Scientist: The surface this nanobody covers is a patch of helices and loops on an HTH cro/C1-type domain-containing protein from Micromonosporaceae.

The target sequence is: MLNEELFRRRTQALGARTDRERCTIAGISKASLHRWRHGSVTPSYTLLRQMARRLNVPVVELTVEVKR

The starting binder is: EVQLVESGGGLVQPGGSLRLSCAASGVTFRVNVMGWFRQAPGKGREFVATHAILNGEVRTNYADSVKGRFTISRDNAGNSVYLQMNSLRAEDTAVYYCLFREFDSSGSTVLGDYWGQGTQVTVSS

Predicted complex (target, then binder):
Amino acid sequence: MLNEELFRRRTQALGARTDRERCTIAGISKASLHRWRHGSVTPSYTLLRQMARRLNVPVVELTVEVKR
Amino acid sequence: EVQLVESGGGLVQPGGSLRLSCAASGVTFRVNVMGWFRQAPGKGREFVATHAILNGEVRTNYADSVKGRFTISRDNAGNSVYLQMNSLRAEDTAVYYCLFREFDSSGSTVLGDYWGQGTQVTVSS
């Protein structure tokens, strides 16, 4: 599941104030962000690595474990 | 292609001040983020401060560890960014790297990231 706090904080550090801007900075679509926030789809590892590069964070930090 | 030249580093005593400069050339679009990251020996690159020109606005952001001590600014032409570093501490010792994140003119797409060569800041008694 997406680490929402880190995502918001790092995209803001890189200049974002809206979800549209966060998506631009992270290199993802708004639809993808919506689906990940609602937990219906797990991001692919390839996409997580892309986001990690764009946000300058370790890839492991972009996700949190989902409790059953 | 954007090229960055950093300057202003040096050796300073605790409590002292330095002003870092980063000049960008080859800039095509005004929509961009410029800023500073730093790397201490044996550590990863750490966010320090950014100055963003995005969606018709100017925005600044700081790491919690530097808030109130560091100030980021940009010249009127927008091609140079400055970091005023006051009340320096030993833990601020690092190589400081300038970042330039390029957007297309609409701000809809990140076109690339460019990094400077780094400038050393050493805070020592």
């Amino acid at each position: 599941m997406l680490n929402e706090e880190l995502f918001r904080r790092r995209t803001q550090a890189l200049g974002a104030r809206t979800d549209r801007e966060r998506c631009t900075i992270a290199g993802i679509s708004k639809a993808s962000l919506h689906r990940w926030r609602h937990g219906s789809v797990t991001p692919s590892y390839t996409l997580l690595r892309q986001m990690a590069r764009r946000l300058n964070v370790p890839v492991v930090e972009l996700t949190v474990e989902v409790k059953r | 292609e954007v090229q960055l030249v950093e300057s202003g580093g040096g050796l300073v005593q605790p409590g002292g001040s330095l002003r870092l400069s980063c000049a960008a050339s080859g800039v095509t679009f005004r929509v961009n983020v410029m800023g500073w990251f730093r790397q201490a020996p044996g550590k990863g690159r750490e966010f320090v401060a950014t100055h963003a020109i995005l969606n018709g606005e100017v925005r600044t952001n700081y790491a919690d560890s530097v808030k109130g001590r560091f100030t980021i600014s940009r010249d009127n032409a927008g091609n140079s960014v400055y970091l005023q570093m006051n009340s320096l501490r030993a833990e601020d010792t690092a190589v400081y790297y300038c970042l330039f994140r390029e957007f297309d003119s609409s701000g809809s797409t990140v076109l690339g990231d460019y990094w400077g060569q780094g400038t050393q800041v050493t805070v020592s008694s």

Colleague: All structures and outcomes here are computed, not measured. Numbering is sequential along each chain, not by antibody convention. The binder's CDR2 loop meets the target around Arg17 and Glu21, CDR1 touches Leu14, and CDR3 covers Thr24, Ile25 and Arg54. In every contact, the binder residue comes first and its target partners follow.

Scientist: The starting binder is our first reference. In CDR3, Phe103 rests on Thr24 and Ile25, and Val110 on Thr24 and Arg54. Tell me what Phe103Trp/Val110Leu does to affinity.

Colleague: Lowers it sharply, in the prediction. No reliable pose emerges. Both side chains grow, so crowding is plausible.

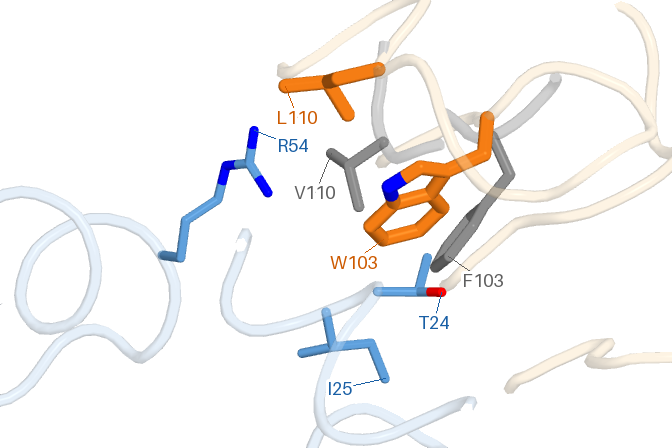
Phe103Trp/Val110Leu laid onto the reference pose, with old side chains gray, new ones orange, and target Thr24, Ile25 and Arg54 blue. These views use one predicted model apiece and draw its polar contacts as dashes; the text goes by what most predictions agree on, which may be fewer bonds.

Scientist: In CDR2, Glu57 forms a salt bridge with Arg17. Arg59 forms one with Glu21, hydrogen-bonds to the Gly15 backbone and lies against Arg17 despite their like charges. Is Glu57Tyr/Arg59His/Val110Thr an upgrade or a downgrade?

Colleague: A large predicted downgrade, with no dependable placement. Removing both charged partners probably hurts, though Val110 changes too.

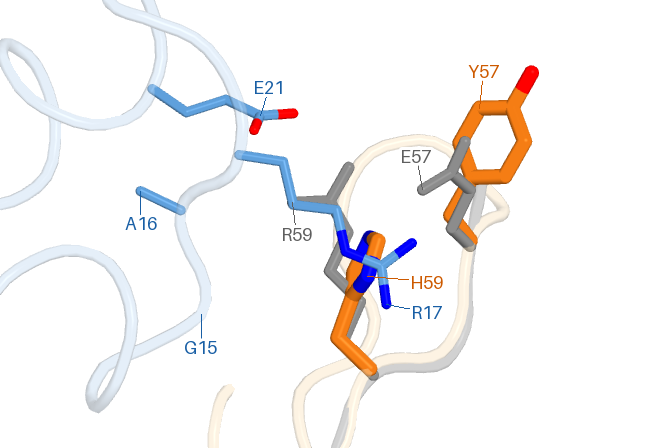
Glu57Tyr/Arg59His overlaid on the reference pose, with target Gly15, Arg17 and Glu21.

Scientist: Ala52 in CDR2 grazes Gly15, and Arg101 in CDR3 hydrogen-bonds to the Arg54 backbone. Is complex formation favoured or disfavoured by Ala52Ser/Arg101Gln?

Colleague: Disfavoured, as modelled. The pose is uncertain, so contacts cannot explain why.

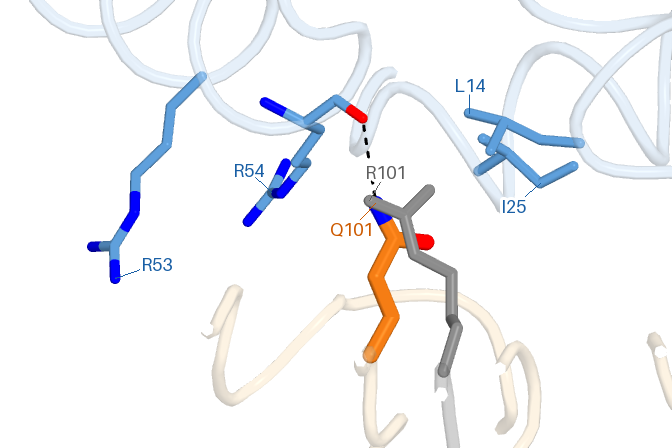
Arg101Gln beside target Leu14, Ile25, Arg53 and Arg54.

Scientist: Leu54 in CDR2 touches Glu21, as Arg59 does. What does Leu54Gln/Arg59Gly do to affinity?

Colleague: Greatly reduces predicted affinity, leaving no convincing pose. Glycine cannot replace arginine's side-chain bonds, a likely contributor.

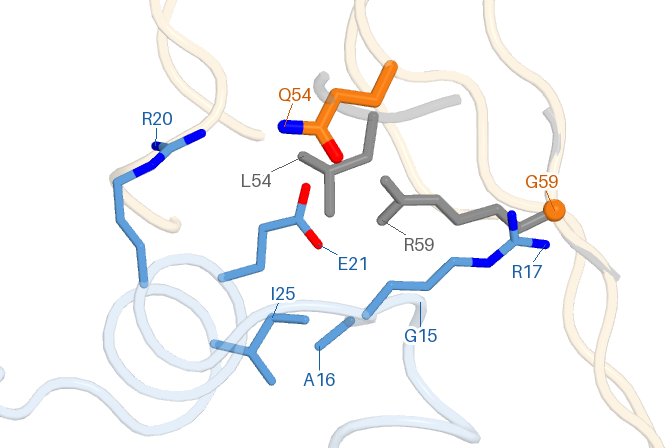
Leu54Gln/Arg59Gly overlaid on the reference pose, with target Gly15, Arg17 and Glu21.

Scientist: Val33 in CDR1 sits against Leu14, and Val110 against Thr24 and Arg54. Tell me what Val33Ile/Val110Pro does to affinity.

Colleague: Leaves predicted affinity about unchanged, so the reference stays. Ile33 only brushes Leu14 and Ile25, while Pro110 meets Gly27 and Arg54. Binder Asn55 and Arg59 lose hydrogen bonds, and Glu57 its salt bridge. New packing, including Arg59 against Gly15, may compensate.

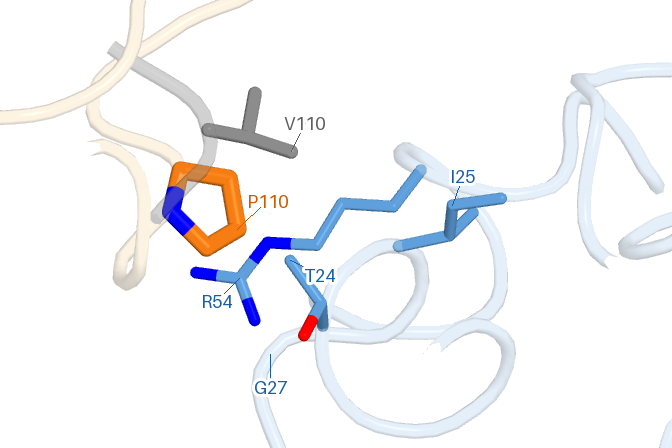
Val110Pro beside target Thr24, Ile25, Gly27 and Arg54.

Scientist: Val33 contacts Leu14, while Gly107 in CDR3 hardly reaches Thr24. Is Val33Thr/Gly107Met an upgrade or a downgrade?

Colleague: A predicted upgrade, and the new reference. Thr33 keeps the Leu14 packing and hydrogen-bonds to its backbone. Met107 lies across Glu21 and Ile25, with a backbone hydrogen bond to Thr24, and binder Ser106 gains one to Arg20. Either substitution could help: threonine adds a hydroxyl within valine's shape, and methionine covers surface that glycine cannot.

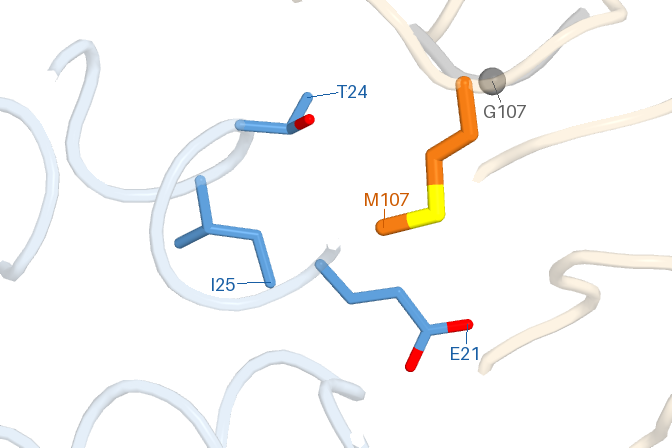
Gly107Met beside target Glu21, Thr24 and Ile25.

Scientist: Leu54 now rests on Gly15, Arg101 bonds to Arg54, and Phe103 covers Thr24 and Ile25. Is complex formation favoured or disfavoured by Leu54Tyr/Arg101Pro/Phe103Arg?

Colleague: Strongly disfavoured in the model, and the pose changes. Tyr54 meets Glu5 and Val66, Pro101 meets Pro58, Val60 and Glu61, and Arg103 has no steady partner. Losing aromatic packing and constraining CDR3 with proline may undermine the original fit.

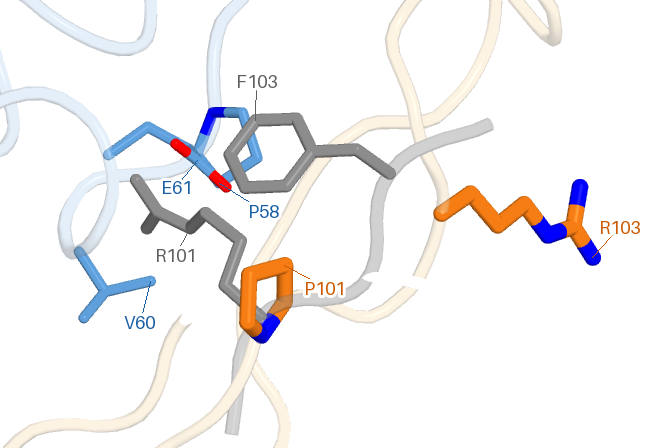
Arg101Pro/Phe103Arg with the old binder laid onto the new pose, near target Pro58, Val60 and Glu61.

Scientist: Phe29 in CDR1 has no lasting target contact, and Arg101 holds the Arg54 backbone. What does Phe29Ser/Arg101Met do to affinity?

Colleague: Raises predicted affinity, and this becomes the reference. Ser29 also lacks a steady partner, but Met101 nestles against Ile25 and Arg54. Binder Asp113 gains a salt bridge with Arg53, and Thr50 gains packing against Ala13. A long, uncharged chain plausibly suits this greasy, arginine-flanked spot, though neither substitution is tested alone.

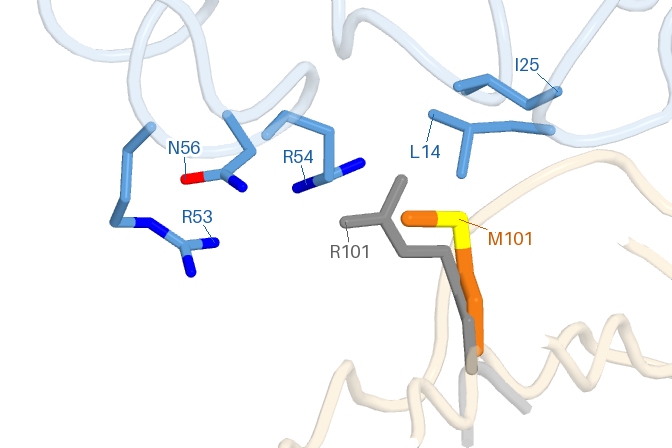
Arg101Met beside target Ile25, Arg53 and Arg54.

Scientist: Thr33 bonds to Leu14, Ala52 skims Leu14 and Gly15, and Ser108 in CDR3 skims Arg20 and Thr24. Tell me what Thr33Ile/Ala52Ser/Ser108Gly does to affinity.

Colleague: Lowers expected affinity substantially. Ile33 contacts Leu14 and Ile25 but lacks threonine's hydrogen bond. Ser52 bonds to the Leu14 backbone, and the Gly108 backbone to Thr24. However, Asn61 loses its bond to Gln12, Thr50 its Ala13 packing, and Met107 its Glu21 contact. The losses apparently outweigh the gains.

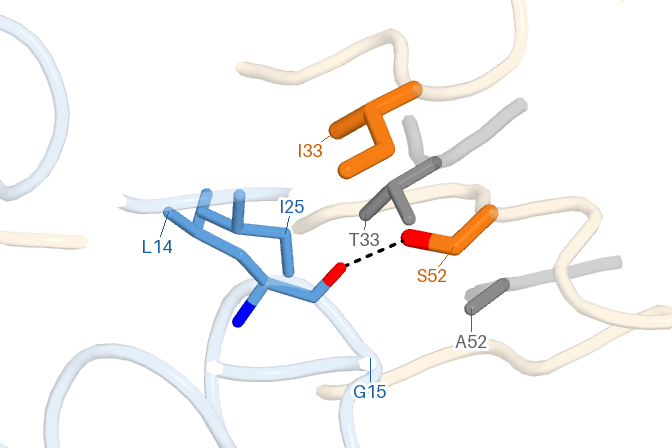
Thr33Ile/Ala52Ser beside target Leu14, Gly15 and Ile25.

Scientist: Thr50 in CDR2 touches Ala13 and bonds to its backbone. In CDR3, Leu99 grazes Leu14, and Ser108 grazes Arg20 and Thr24. Is Thr50Val/Leu99Met/Ser108Arg an upgrade or a downgrade?

Colleague: A steep computed downgrade. Val50 touches Leu14 instead, Met99 still only grazes it, and Arg108 approaches Arg20. Met107 also loses Ile25. The missing hydroxyl and charge repulsion may outweigh new backbone bonds from the framework.

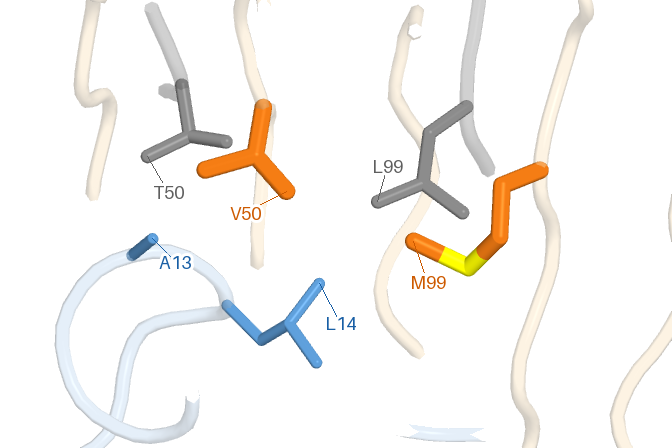
Thr50Val/Leu99Met beside target Ala13 and Leu14.

Scientist: Leu54 rests on Gly15, Leu99 scarcely reaches Leu14, and Thr109 in CDR3 brushes Thr24. Is complex formation favoured or disfavoured by Leu54Ile/Leu99Phe/Thr109Ile?

Colleague: Favoured in the prediction, making this the reference. Phe99 now presses against Leu14, while Ile54 and Ile109 keep their predecessors' contacts and Thr50 loses its Ala13 packing. The larger ring may fill a gap, but its contribution is not isolated.

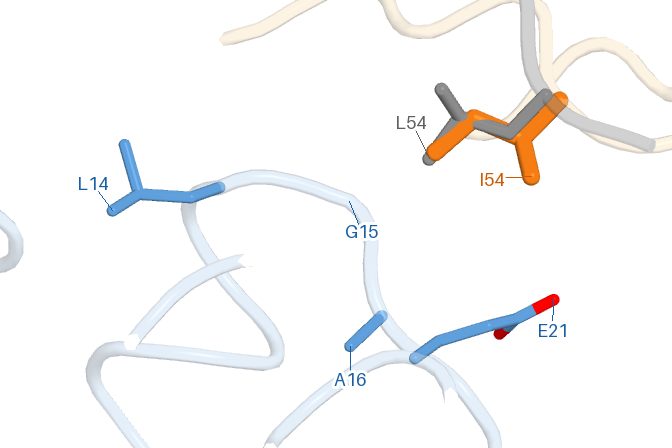
Leu54Ile beside target Leu14, Gly15, Ala16 and Glu21.

Scientist: Asn55 in CDR2 hydrogen-bonds to Glu21, and Arg59 engages Gly15, Arg17 and Glu21. What does Asn55His/Arg59Trp do to affinity?

Colleague: Reduces modelled affinity severely, with no trustworthy pose. Tryptophan cannot supply arginine's salt bridge, and replacing both residues probably leaves target Glu21 poorly matched.

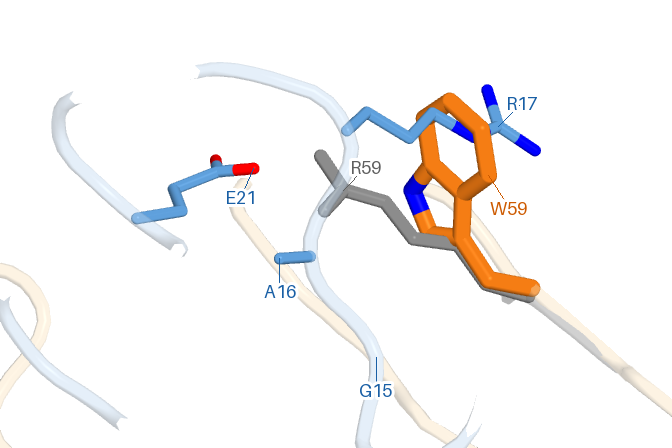
Arg59Trp overlaid on the reference pose, with target Gly15, Arg17 and Glu21.

Scientist: Met101 lies against Ile25 and Arg54, and Ser108 lightly touches Arg20 and Thr24. Tell me what Met101Thr/Ser108His does to affinity.

Colleague: Lowers predicted affinity greatly, and placement becomes uncertain. Threonine may be too short to replace methionine's packing, although histidine could also interfere.

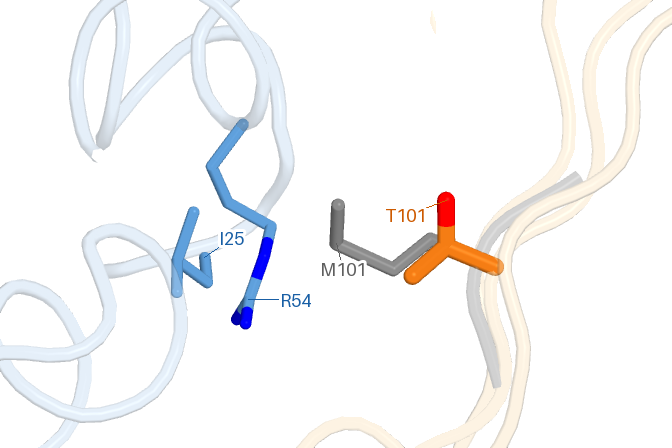
Met101Thr overlaid on the reference pose, with target Ile25 and Arg54.

Scientist: Asn55 and Arg59 both hold Glu21, while Val110 contacts Thr24 and Arg54. Is Asn55Trp/Arg59Tyr/Val110Arg an upgrade or a downgrade?

Colleague: A major predicted downgrade, without a settled pose. Bulky rings probably disrupt the polar network, and the new arginine could repel target Arg54.

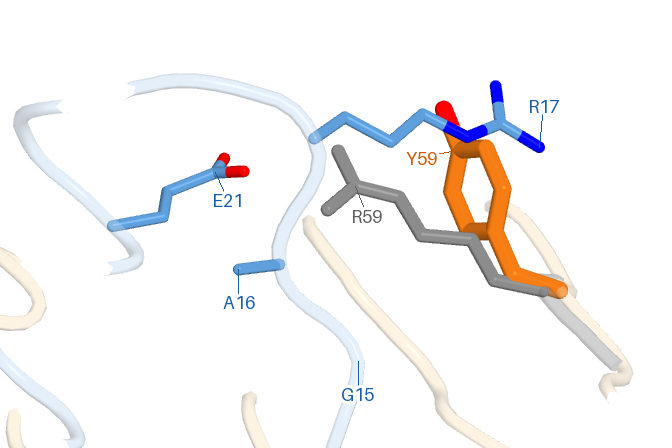
Arg59Tyr overlaid on the reference pose, with target Gly15, Arg17 and Glu21.

Scientist: Thr33 both touches and bonds to Leu14, Asn55 bonds to Glu21, and Asp113 in CDR3 pairs with Arg53. Is complex formation favoured or disfavoured by Thr33Ser/Asn55Tyr/Asp113Glu?

Colleague: Heavily disfavoured, as computed. Ser33 keeps the hydrogen bond but loses the packing, Tyr55 merely brushes Glu21, and Glu113 switches to Arg54. Phe37 loses contact with Asn56, and Met101 with Arg54. Alongside the lost Glu21 bond, even a missing methyl or a longer acid may matter.

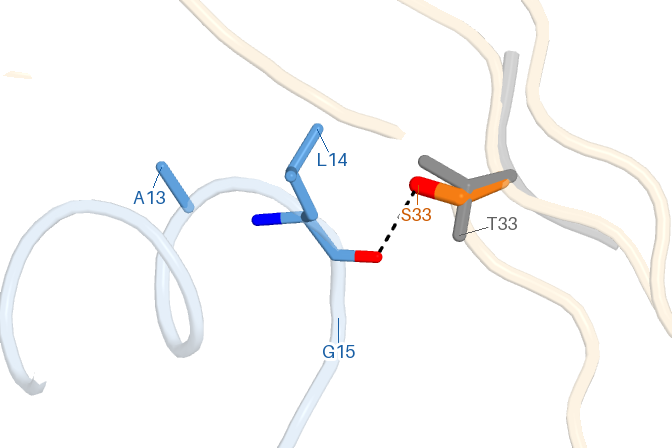
Thr33Ser beside target Ala13, Leu14 and Gly15.

Scientist: Ile54 sits on Gly15, and the Ser106 backbone in CDR3 bonds to Arg20. What does Ile54Trp/Ser106Asp do to affinity?

Colleague: Reduces predicted affinity sharply. Trp54 spreads across Gly15, Ala16, Glu21 and Ile25, and Asp106 keeps the backbone bond. These contacts do not explain the drop.

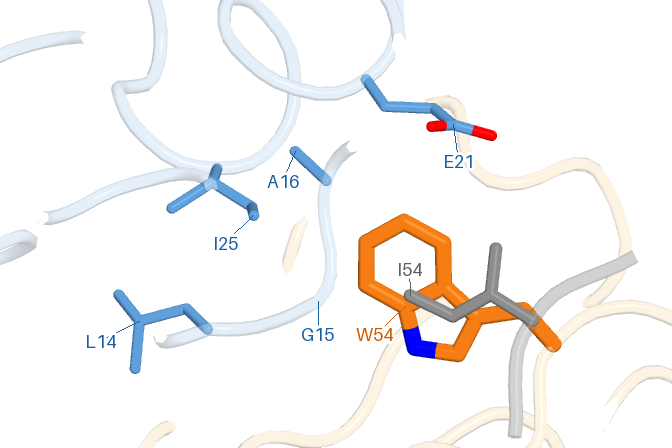
Ile54Trp beside target Gly15, Ala16, Glu21 and Ile25.

Scientist: Which design is best overall?

Colleague: The one carrying Phe29Ser/Val33Thr/Leu54Ile/Leu99Phe/Arg101Met/Gly107Met/Thr109Ile. It is predicted to be far better than the start, with a confidently modelled interface.

Its sequence is: EVQLVESGGGLVQPGGSLRLSCAASGVTSRVNTMGWFRQAPGKGREFVATHAIINGEVRTNYADSVKGRFTISRDNAGNSVYLQMNSLRAEDTAVYYCFFMEFDSSMSIVLGDYWGQGTQVTVSS

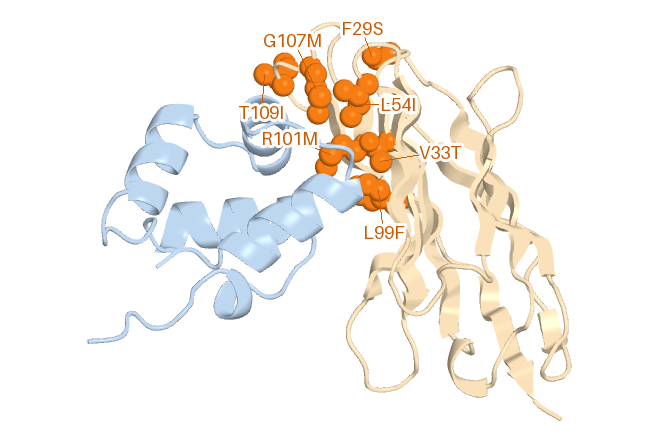
The final complex, with target pale blue, binder pale orange, and side chains that differ from the start as orange spheres.

Scientist: What does this target want from a binder?

Colleague: The predictions favour hydroxyls at binder Thr33 and Thr50 for the backbone of target Leu14 and Ala13, with framework Phe37, Phe47 and Asn61 alongside. They favour hydrophobic cover from binder Phe99, Met101, Phe103, Met107 and Val110 across target Leu14, Thr24, Ile25 and Arg54. Charged target residues suit complementary partners: binder Asn55 and Arg59 for Glu21, Glu57 for Arg17, and Asp113 for Arg53.

Because substitutions come in groups, individual preferences remain inferences. Still, the predictions argue against replacing binder Arg59, putting aromatic rings at positions 54 or 55, shortening Met101, or adding positive charge to CDR3 beside the target's arginines.